A tyrosine near the C-terminus, flanked by proline and leucine, marks this site on 2'-deoxynucleoside 5'-phosphate N-hydrolase 1 from Myxinidae (hagfish).

Target sequence: MLLMNCSLYEKVGDMDMVAPVVYLCASIRGGRQHCASYAELARLLSTYGRLLNPHVGNMSMHGAEAIGTLQGDKRIHDRDVQWLEEADVVVAEVTQPSLGVGYEIGRAVAMNKPILCLFRPEPGLQLSAMVRGAHDRTKIIVRDYGDDNLAEILREFFKPYLENESLTL

Starting binder, a helical miniprotein of 70 residues: MSADRKAYMHRGLVSVSGNRDRRRAILRFFLKRALRSESPDEFISVLLRLYRDNGFDADEFDAVLREARR

The predicted pose of the binder on its target:
Amino acid sequence: MLLMNCSLYEKVGDMDMVAPVVYLCASIRGGRQHCASYAELARLLSTYGRLLNPHVGNMSMHGAEAIGTLQGDKRIHDRDVQWLEEADVVVAEVTQPSLGVGYEIGRAVAMNKPILCLFRPEPGLQLSAMVRGAHDRTKIIVRDYGDDNLAEILREFFKPYLENESLTL
Amino acid sequence: MSADRKAYMHRGLVSVSGNRDRRRAILRFFLKRALRSESPDEFISVLLRLYRDNGFDADEFDAVLREARR
Repeated sequence: MLLMNCSLYEKVGDMDMVAPVVYLCASIRGGRQHCASYAELARLLSTYGRLLNPHVGNMSMHGAEAIGTLQGDKRIHDRDVQWLEEADVVVAEVTQPSLGVGYEIGRAVAMNKPILCLFRPEPGLQLSAMVRGAHDRTKIIVRDYGDDNLAEILREFFKPYLENESLTL
Repeated sequence: MSADRKAYMHRGLVSVSGNRDRRRAILRFFLKRALRSESPDEFISVLLRLYRDNGFDADEFDAVLREARR
């Protein structure tokens, strides 16, 4: 029987080997102009924990709002809220203005989840004061990111969950 | 419980030192795992001792434990 690399880090009866459960908030119906950023985030977050919703990083995903029905929208809402409840950590990509992402951040705050909000500075974009001003006033940490510092930001944020400072990843 | 696991939980709890919200989140993460473990009472007792030994509030520990049980 082949052993997966992930199972090598999970000892029998070992509470500390179970990686954190992660939910990624990213724009779907607010626009997908930043889907490459979502894909890279999904990839990186999967190295830190169990990502509940990797599909949000699927670069082939388009126009989810193009075929909205009330029952389909209820199923999406209820699934995503249940995933937020299950998550140990919430990461939100907040560059694209998105009512869905803002709603999920609000729900995660109410659930006492630790939240990392990631904003990619771009000309003509300004992050809402409701998100930027929440930094360190609630469970929200807001960071500006780019390709050069994203990995370091994630390592800093996830450091408390790492089994060993040098060996967990 | 192994010394490695105690050290891991200790490092997680102290790594966010002065940030109460992050400390509570890390404690909740460990307690949720402790509650699902083969020896919940042992892990909870170790976590409580680590919390007290670092001067953290025992009422905070009880509140987070109640949250983790929901």

All structures and binding outcomes here come from a predictive model, not from measurements. Each round changes the parent sequence, the best binder so far, and is compared with it.

## Round 1

Q: What does F29L do in helix 2?

A: The variant is predicted to bind much more weakly, with no reliable pose. Binder Phe29 rests against target Pro20, Asp88 and Tyr161, a surface that leucine may cover less well.

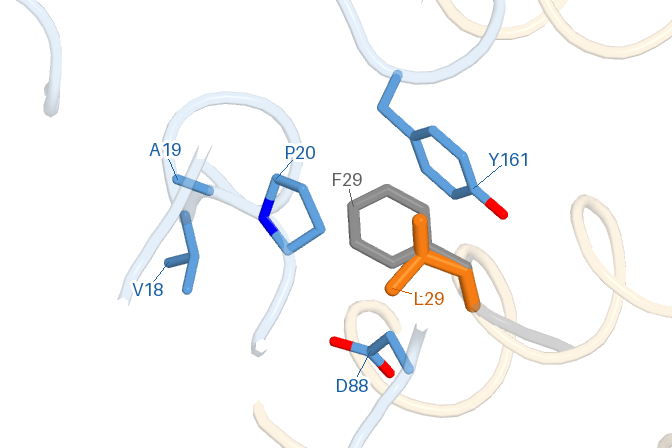
F29L overlaid on the parent pose near target Pro20, Asp88 and Tyr161, with the old side chain gray, the new orange and target residues blue. Each close-up shows one of several predicted models, with close polar atoms joined by dashes; the text goes by what most predictions agree on, which may be fewer bonds.

## Round 2

Q: How does R5E fare in helix 1?

A: Predicted binding is greatly reduced, and the binder's placement is uncertain. Its Arg5 lies against target Asp14, which would probably repel glutamate.

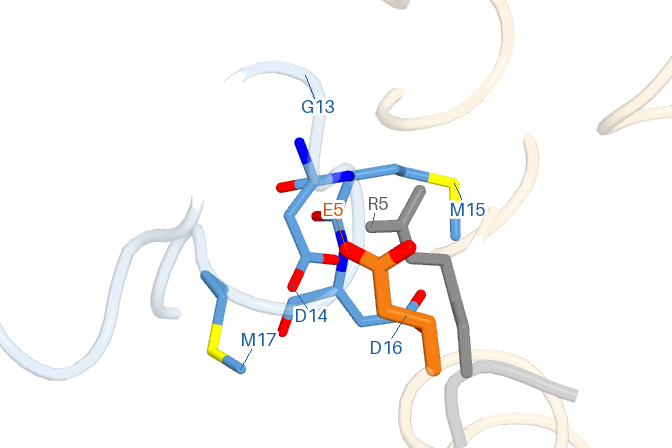
R5E overlaid on the parent pose near target Asp14 and Met15.

## Round 3

Q: What follows from S15M, D21Y, R33Q and F43Y?

A: Predicted affinity is far lower, with no convincing complex. Glutamine cannot reproduce binder Arg33's salt bridge to target Asp88, though any of the changes could be responsible.

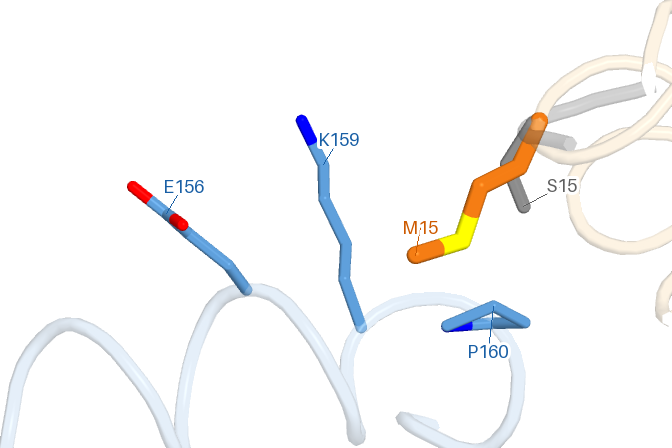
S15M overlaid on the parent pose near target Lys159 and Pro160.

## Round 4

Q: What is the effect of I26V in helix 2?

A: It is predicted to boost binding and joins the parent sequence. Valine keeps isoleucine's contacts with target Pro160 and Tyr161. Its smaller size may let the helix settle closer, since binder Asn19 and Asp21 gain hydrogen bonds to target Arg137's backbone and Thr138, respectively.

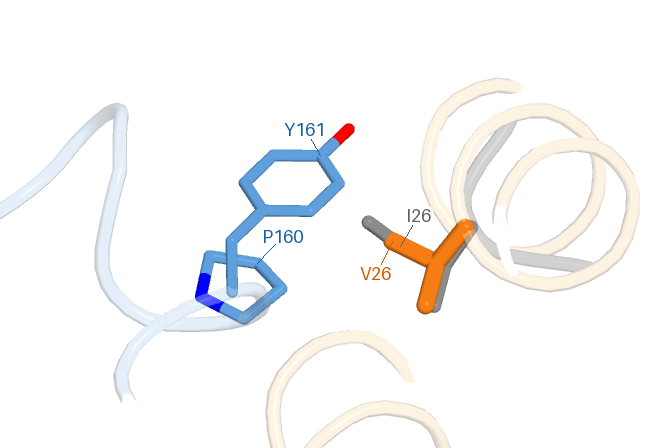
I26V beside target Pro160 and Tyr161.

## Round 5

Q: How do R5K, R11Y, D21S and F29I fare together?

A: The predicted effect is strongly negative, leaving no dependable pose. Binder Phe29's ring is removed, as is Arg11, which hydrogen-bonds to target Glu163's backbone. Their separate costs are unknown.

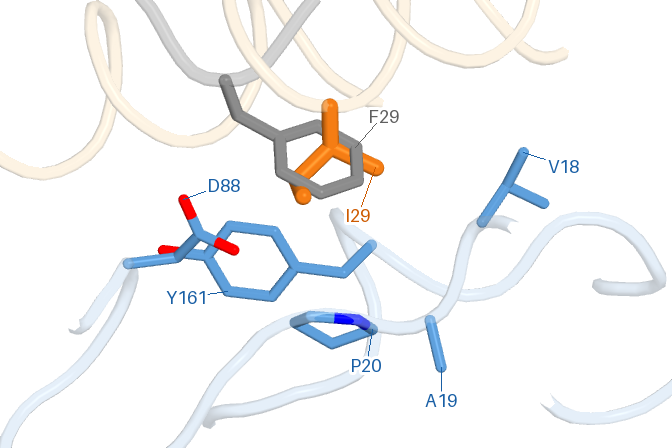
F29I near target Pro20, Asp88 and Tyr161.

## Round 6

Q: What happens with V26F and R33E?

A: Predicted binding is sharply reduced, and the pose is unresolved. Glutamate would put a negative charge beside target Asp88, binder Arg33's salt-bridge partner, while phenylalanine may crowd target Pro160 and Tyr161.

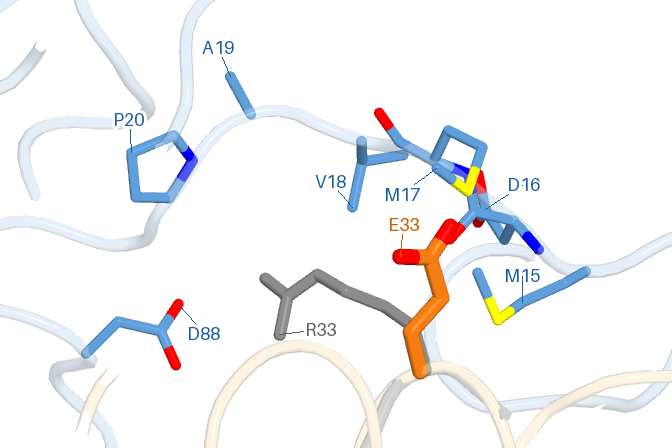
R33E overlaid on the parent pose near target Val18 and Asp88.

## Round 7

Q: What about R33E, L35A, P40I and F43V?

A: Together they are predicted to diminish binding greatly, with no credible placement. Besides the charge reversal near target Asp88, the binder loses the Phe43 ring that lies on target Asp14 and Met15. Either could matter.

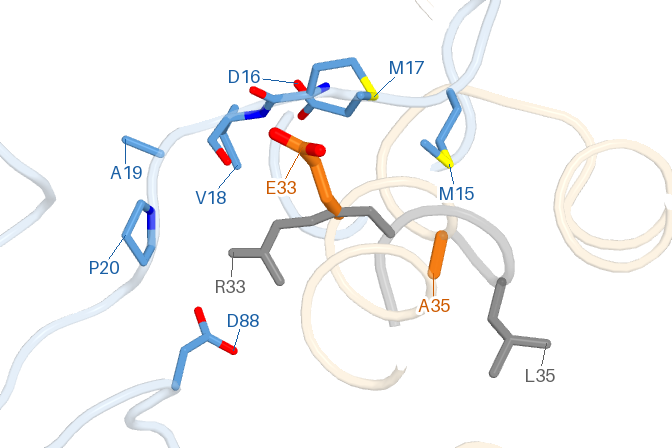
R33E and L35A overlaid on the parent pose, with target Met15 and Asp88.

## Round 8

Q: What do R5S, N19D, A25V and P40E do?

A: Predicted affinity is much lower. The binder shifts, and its Ser5 hydrogen-bonds to target Val12, Asp14 and Met15, but bonds to target Arg137 and Thr138 disappear. New hydrogen bonds at one end apparently need not offset losses at the other.

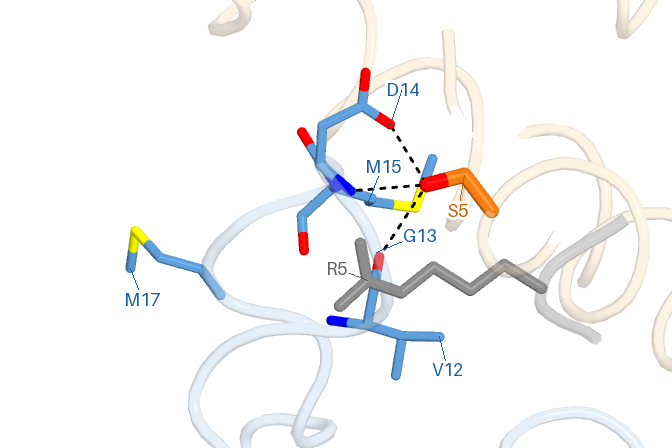
R5S near target Val12, Asp14 and Met15.

## Round 9

Q: What comes of R22E, F29Y, E38D and F43V?

A: The design is predicted to bind far more weakly and has no trustworthy pose. Binder Arg22's hydrogen bond to target Phe157's backbone may be missed, or the new tyrosine hydroxyl may fit poorly near target Asp88.

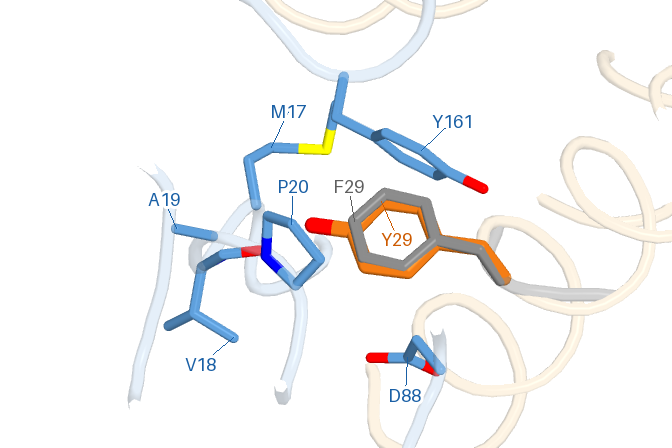
F29Y overlaid on the parent pose near target Pro20, Asp88 and Tyr161.

## Round 10

Q: How does the set G12S, D21F, R24I and E38D perform?

A: Predicted binding is improved, and all four changes carry forward. Binder Ser12 hydrogen-bonds to target Pro160's backbone, which glycine, lacking a side chain, only grazed. Binder Phe21 gives up aspartate's hydrogen bond but spreads beyond target Thr138 and Lys139 to Asn112, Lys113 and Pro114. Binder Ile24 and Asp38 make no lasting contact, and this round cannot apportion the credit.

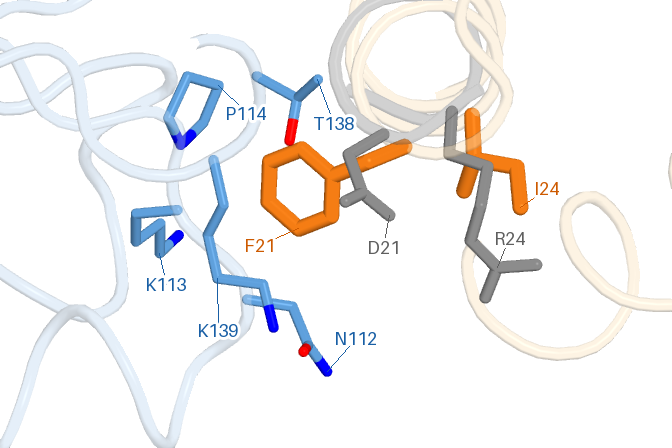
D21F and R24I, with target Asn112, Pro114 and Lys139.

## Round 11

Q: What results from R5L and R20E?

A: The variant is predicted to bind more tightly and becomes the parent sequence. Binder position 5 trades a salt bridge with target Glu163 for nonpolar contact with target Val18, while still touching Asp14. Position 20 stays clear of the target, but its contribution cannot be excluded.

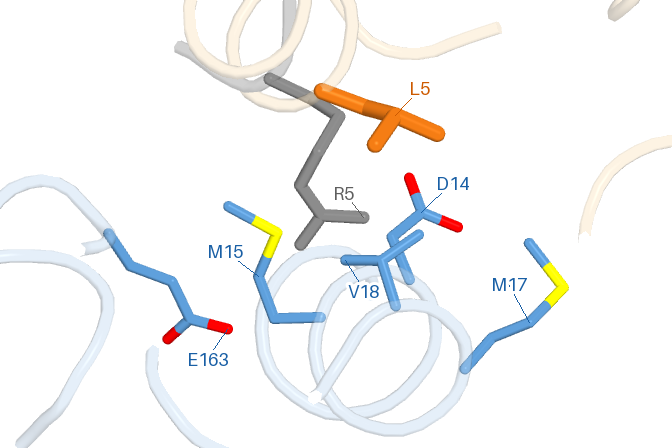
R5L near target Asp14, Val18 and Glu163.

## Round 12

Q: What does L5Y do in helix 1?

A: Predicted affinity is higher, so the change is kept. Where leucine touched target Asp14 and Val18, tyrosine lies against target Met17 and hydrogen-bonds to its backbone. A ring with a polar tip seems to suit this spot.

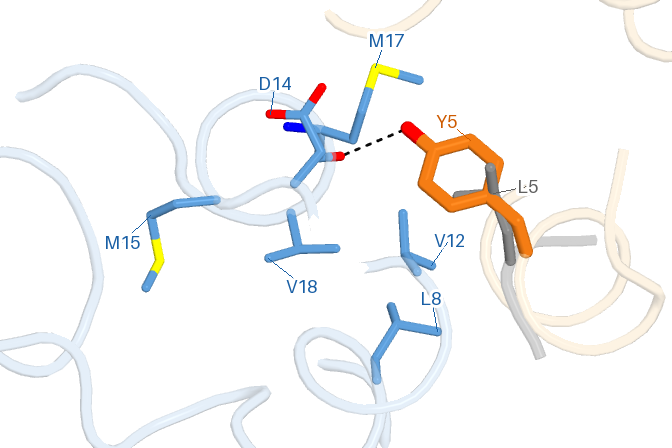
L5Y near target Asp14, Met17 and Val18.

## Round 13

Q: How do D4N, N19Q, F21N and F29L fare?

A: The predicted effect is strongly negative. Binder Asn21 gains hydrogen bonds to the backbone of target Asn112 and Lys113. However, the binder loses two aromatic rings, Asp4's salt bridge to target Lys11 and Tyr5's hold on target Met17, which together probably outweigh that gain.

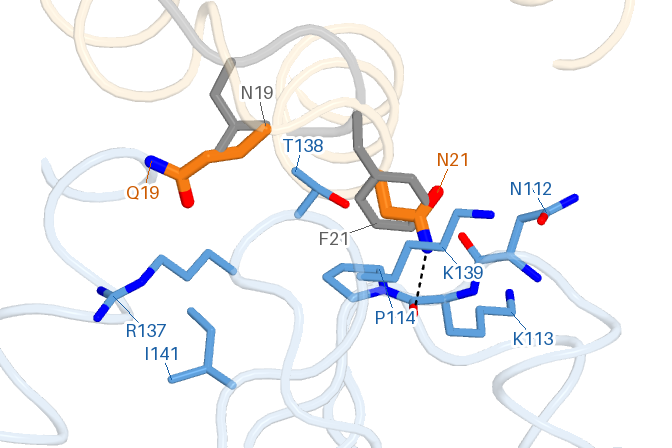
F21N and N19Q near target Asn112, Lys113 and Thr138.

## Round 14

Q: What is the effect of S12D in helix 1?

A: Predicted binding is greatly reduced. The hydrogen bond to target Pro160's backbone disappears and the binder shifts. Serine can donate a hydrogen bond to a carbonyl and charged aspartate cannot, which likely explains the loss.

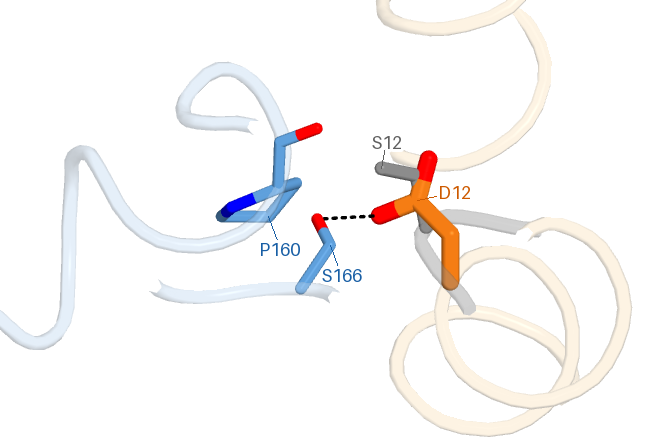
S12D near target Pro160 and Ser166, with the old binder overlaid on the new pose.

## Round 15

Q: What happens with F21M in helix 2?

A: It is predicted to diminish binding. Methionine still touches target Thr138 and Lys139 but leaves Asn112, Lys113 and Pro114, suggesting that a broad ring covers this patch better than a slender chain.

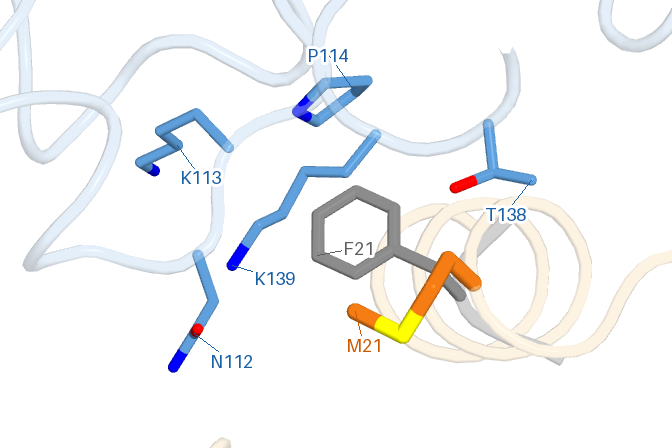
F21M near target Pro114, Thr138 and Lys139.

## Round 16

Q: How does D4Y fare in helix 1?

A: The variant is predicted to bind more weakly. Tyrosine reaches target Glu163 and hydrogen-bonds to its backbone, but this apparently does not repay the lost salt bridge to target Lys11.

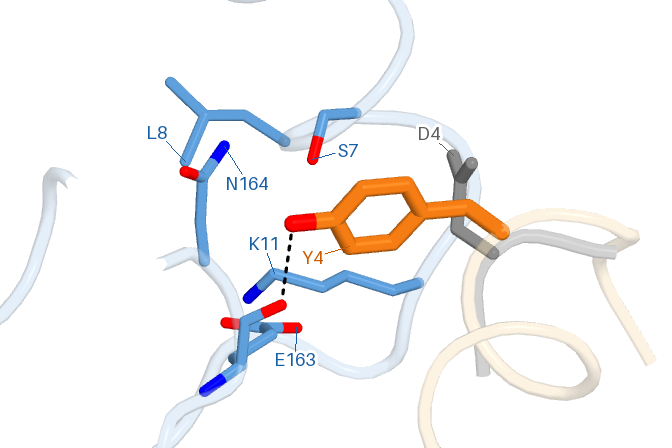
D4Y near target Lys11 and Glu163.

## Round 17

Q: What follows from R11N, S12L, R22S and F29M?

A: Predicted affinity is far lower, and the binder moves. Its Met29 keeps phenylalanine's neighbors, but positions 11, 12 and 22 lose their hydrogen bonds to the backbone of target Glu163, Pro160 and Phe157, respectively. That combined loss is a plausible cause.

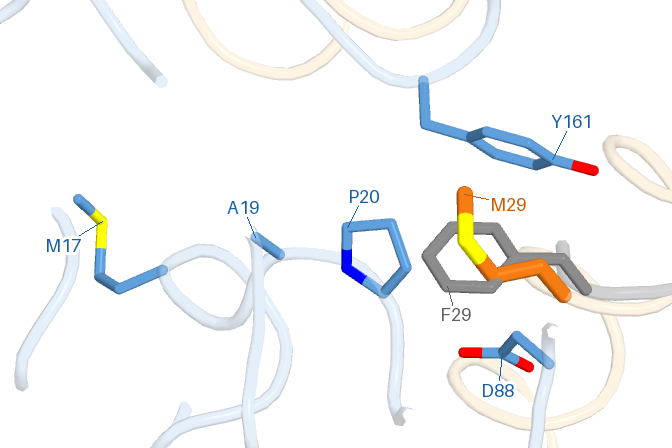
F29M near target Pro20, Asp88 and Tyr161.

## Round 18

Q: What does Y8V do in helix 1?

A: Predicted binding is sharply reduced. Binder Tyr8 contacts target Leu8, Tyr161, Leu162 and Glu163, and hydrogen-bonds to Tyr161's backbone. Valine, short and without a hydroxyl, touches only target Leu167.

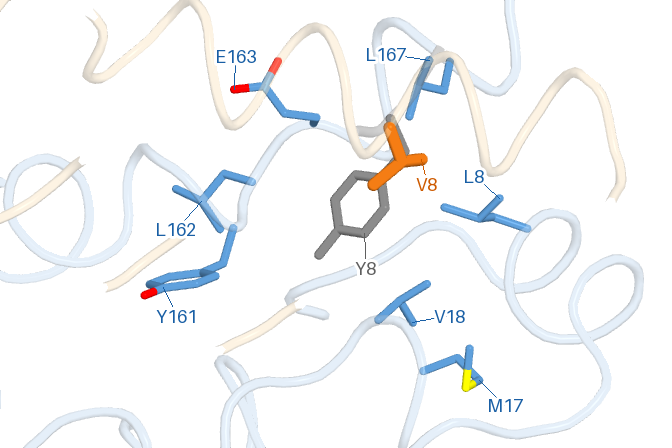
Y8V near target Leu8, Tyr161 and Leu167.

## Round 19

Q: What comes of F21S and R33W?

A: The pair is predicted to diminish binding greatly, leaving the pose in doubt. Serine is probably too small to cover the target's Pro114 patch. Tryptophan cannot replace binder Arg33's salt bridge to target Asp88, and may also miss its bonds to the backbone of target Asp16 and Ala19.

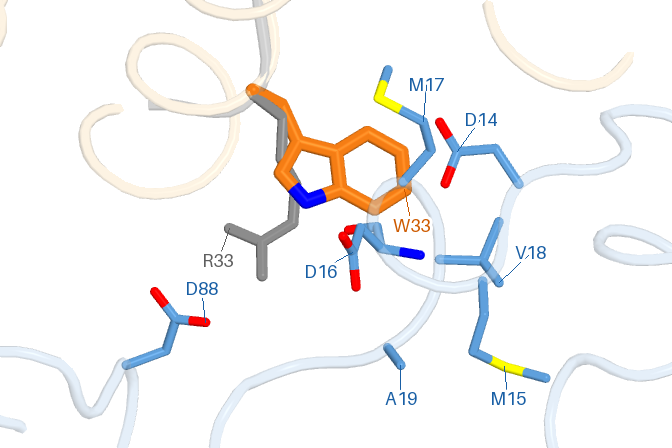
R33W overlaid on the parent pose near target Asp16, Ala19 and Asp88.

## What the target wants

The best design comes from round 12: MSADYKAYMHRSLVSVSGNEFRRIAVLRFFLKRALRSDSPDEFISVLLRLYRDNGFDADEFDAVLREARR

It carries R5Y, G12S, R20E, D21F, R24I, I26V and E38D, has a confidently modelled interface, and is predicted to bind much more tightly than the starting binder.

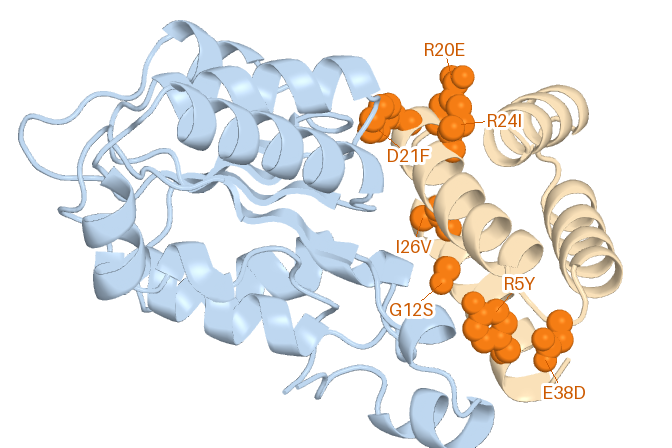
The final complex, with the target pale blue, the binder pale orange and side chains that differ from the start as orange spheres.

On binder helix 1, the predictions favor Asp4 opposite target Lys11, tyrosines at 5 and 8 that combine packing with hydrogen bonds to the target backbone, and a small donor, Ser12, facing target Pro160.

On helix 2, they favor Phe21 across the patch around target Pro114 and Lys139, with compact Val26 and aromatic Phe29 against target Tyr161. Binder Arg33 pairs with target Asp88, while binder Arg11 and Arg22 bond to the target backbone. Keeping these arginines looks prudent, although they are only replaced alongside other changes.

The predictions disfavor acids at binder positions 5 and 12, swapping the rings at 8, 21 or 29 for aliphatic side chains, and giving up established packing or Asp4's salt bridge merely to add a hydrogen bond.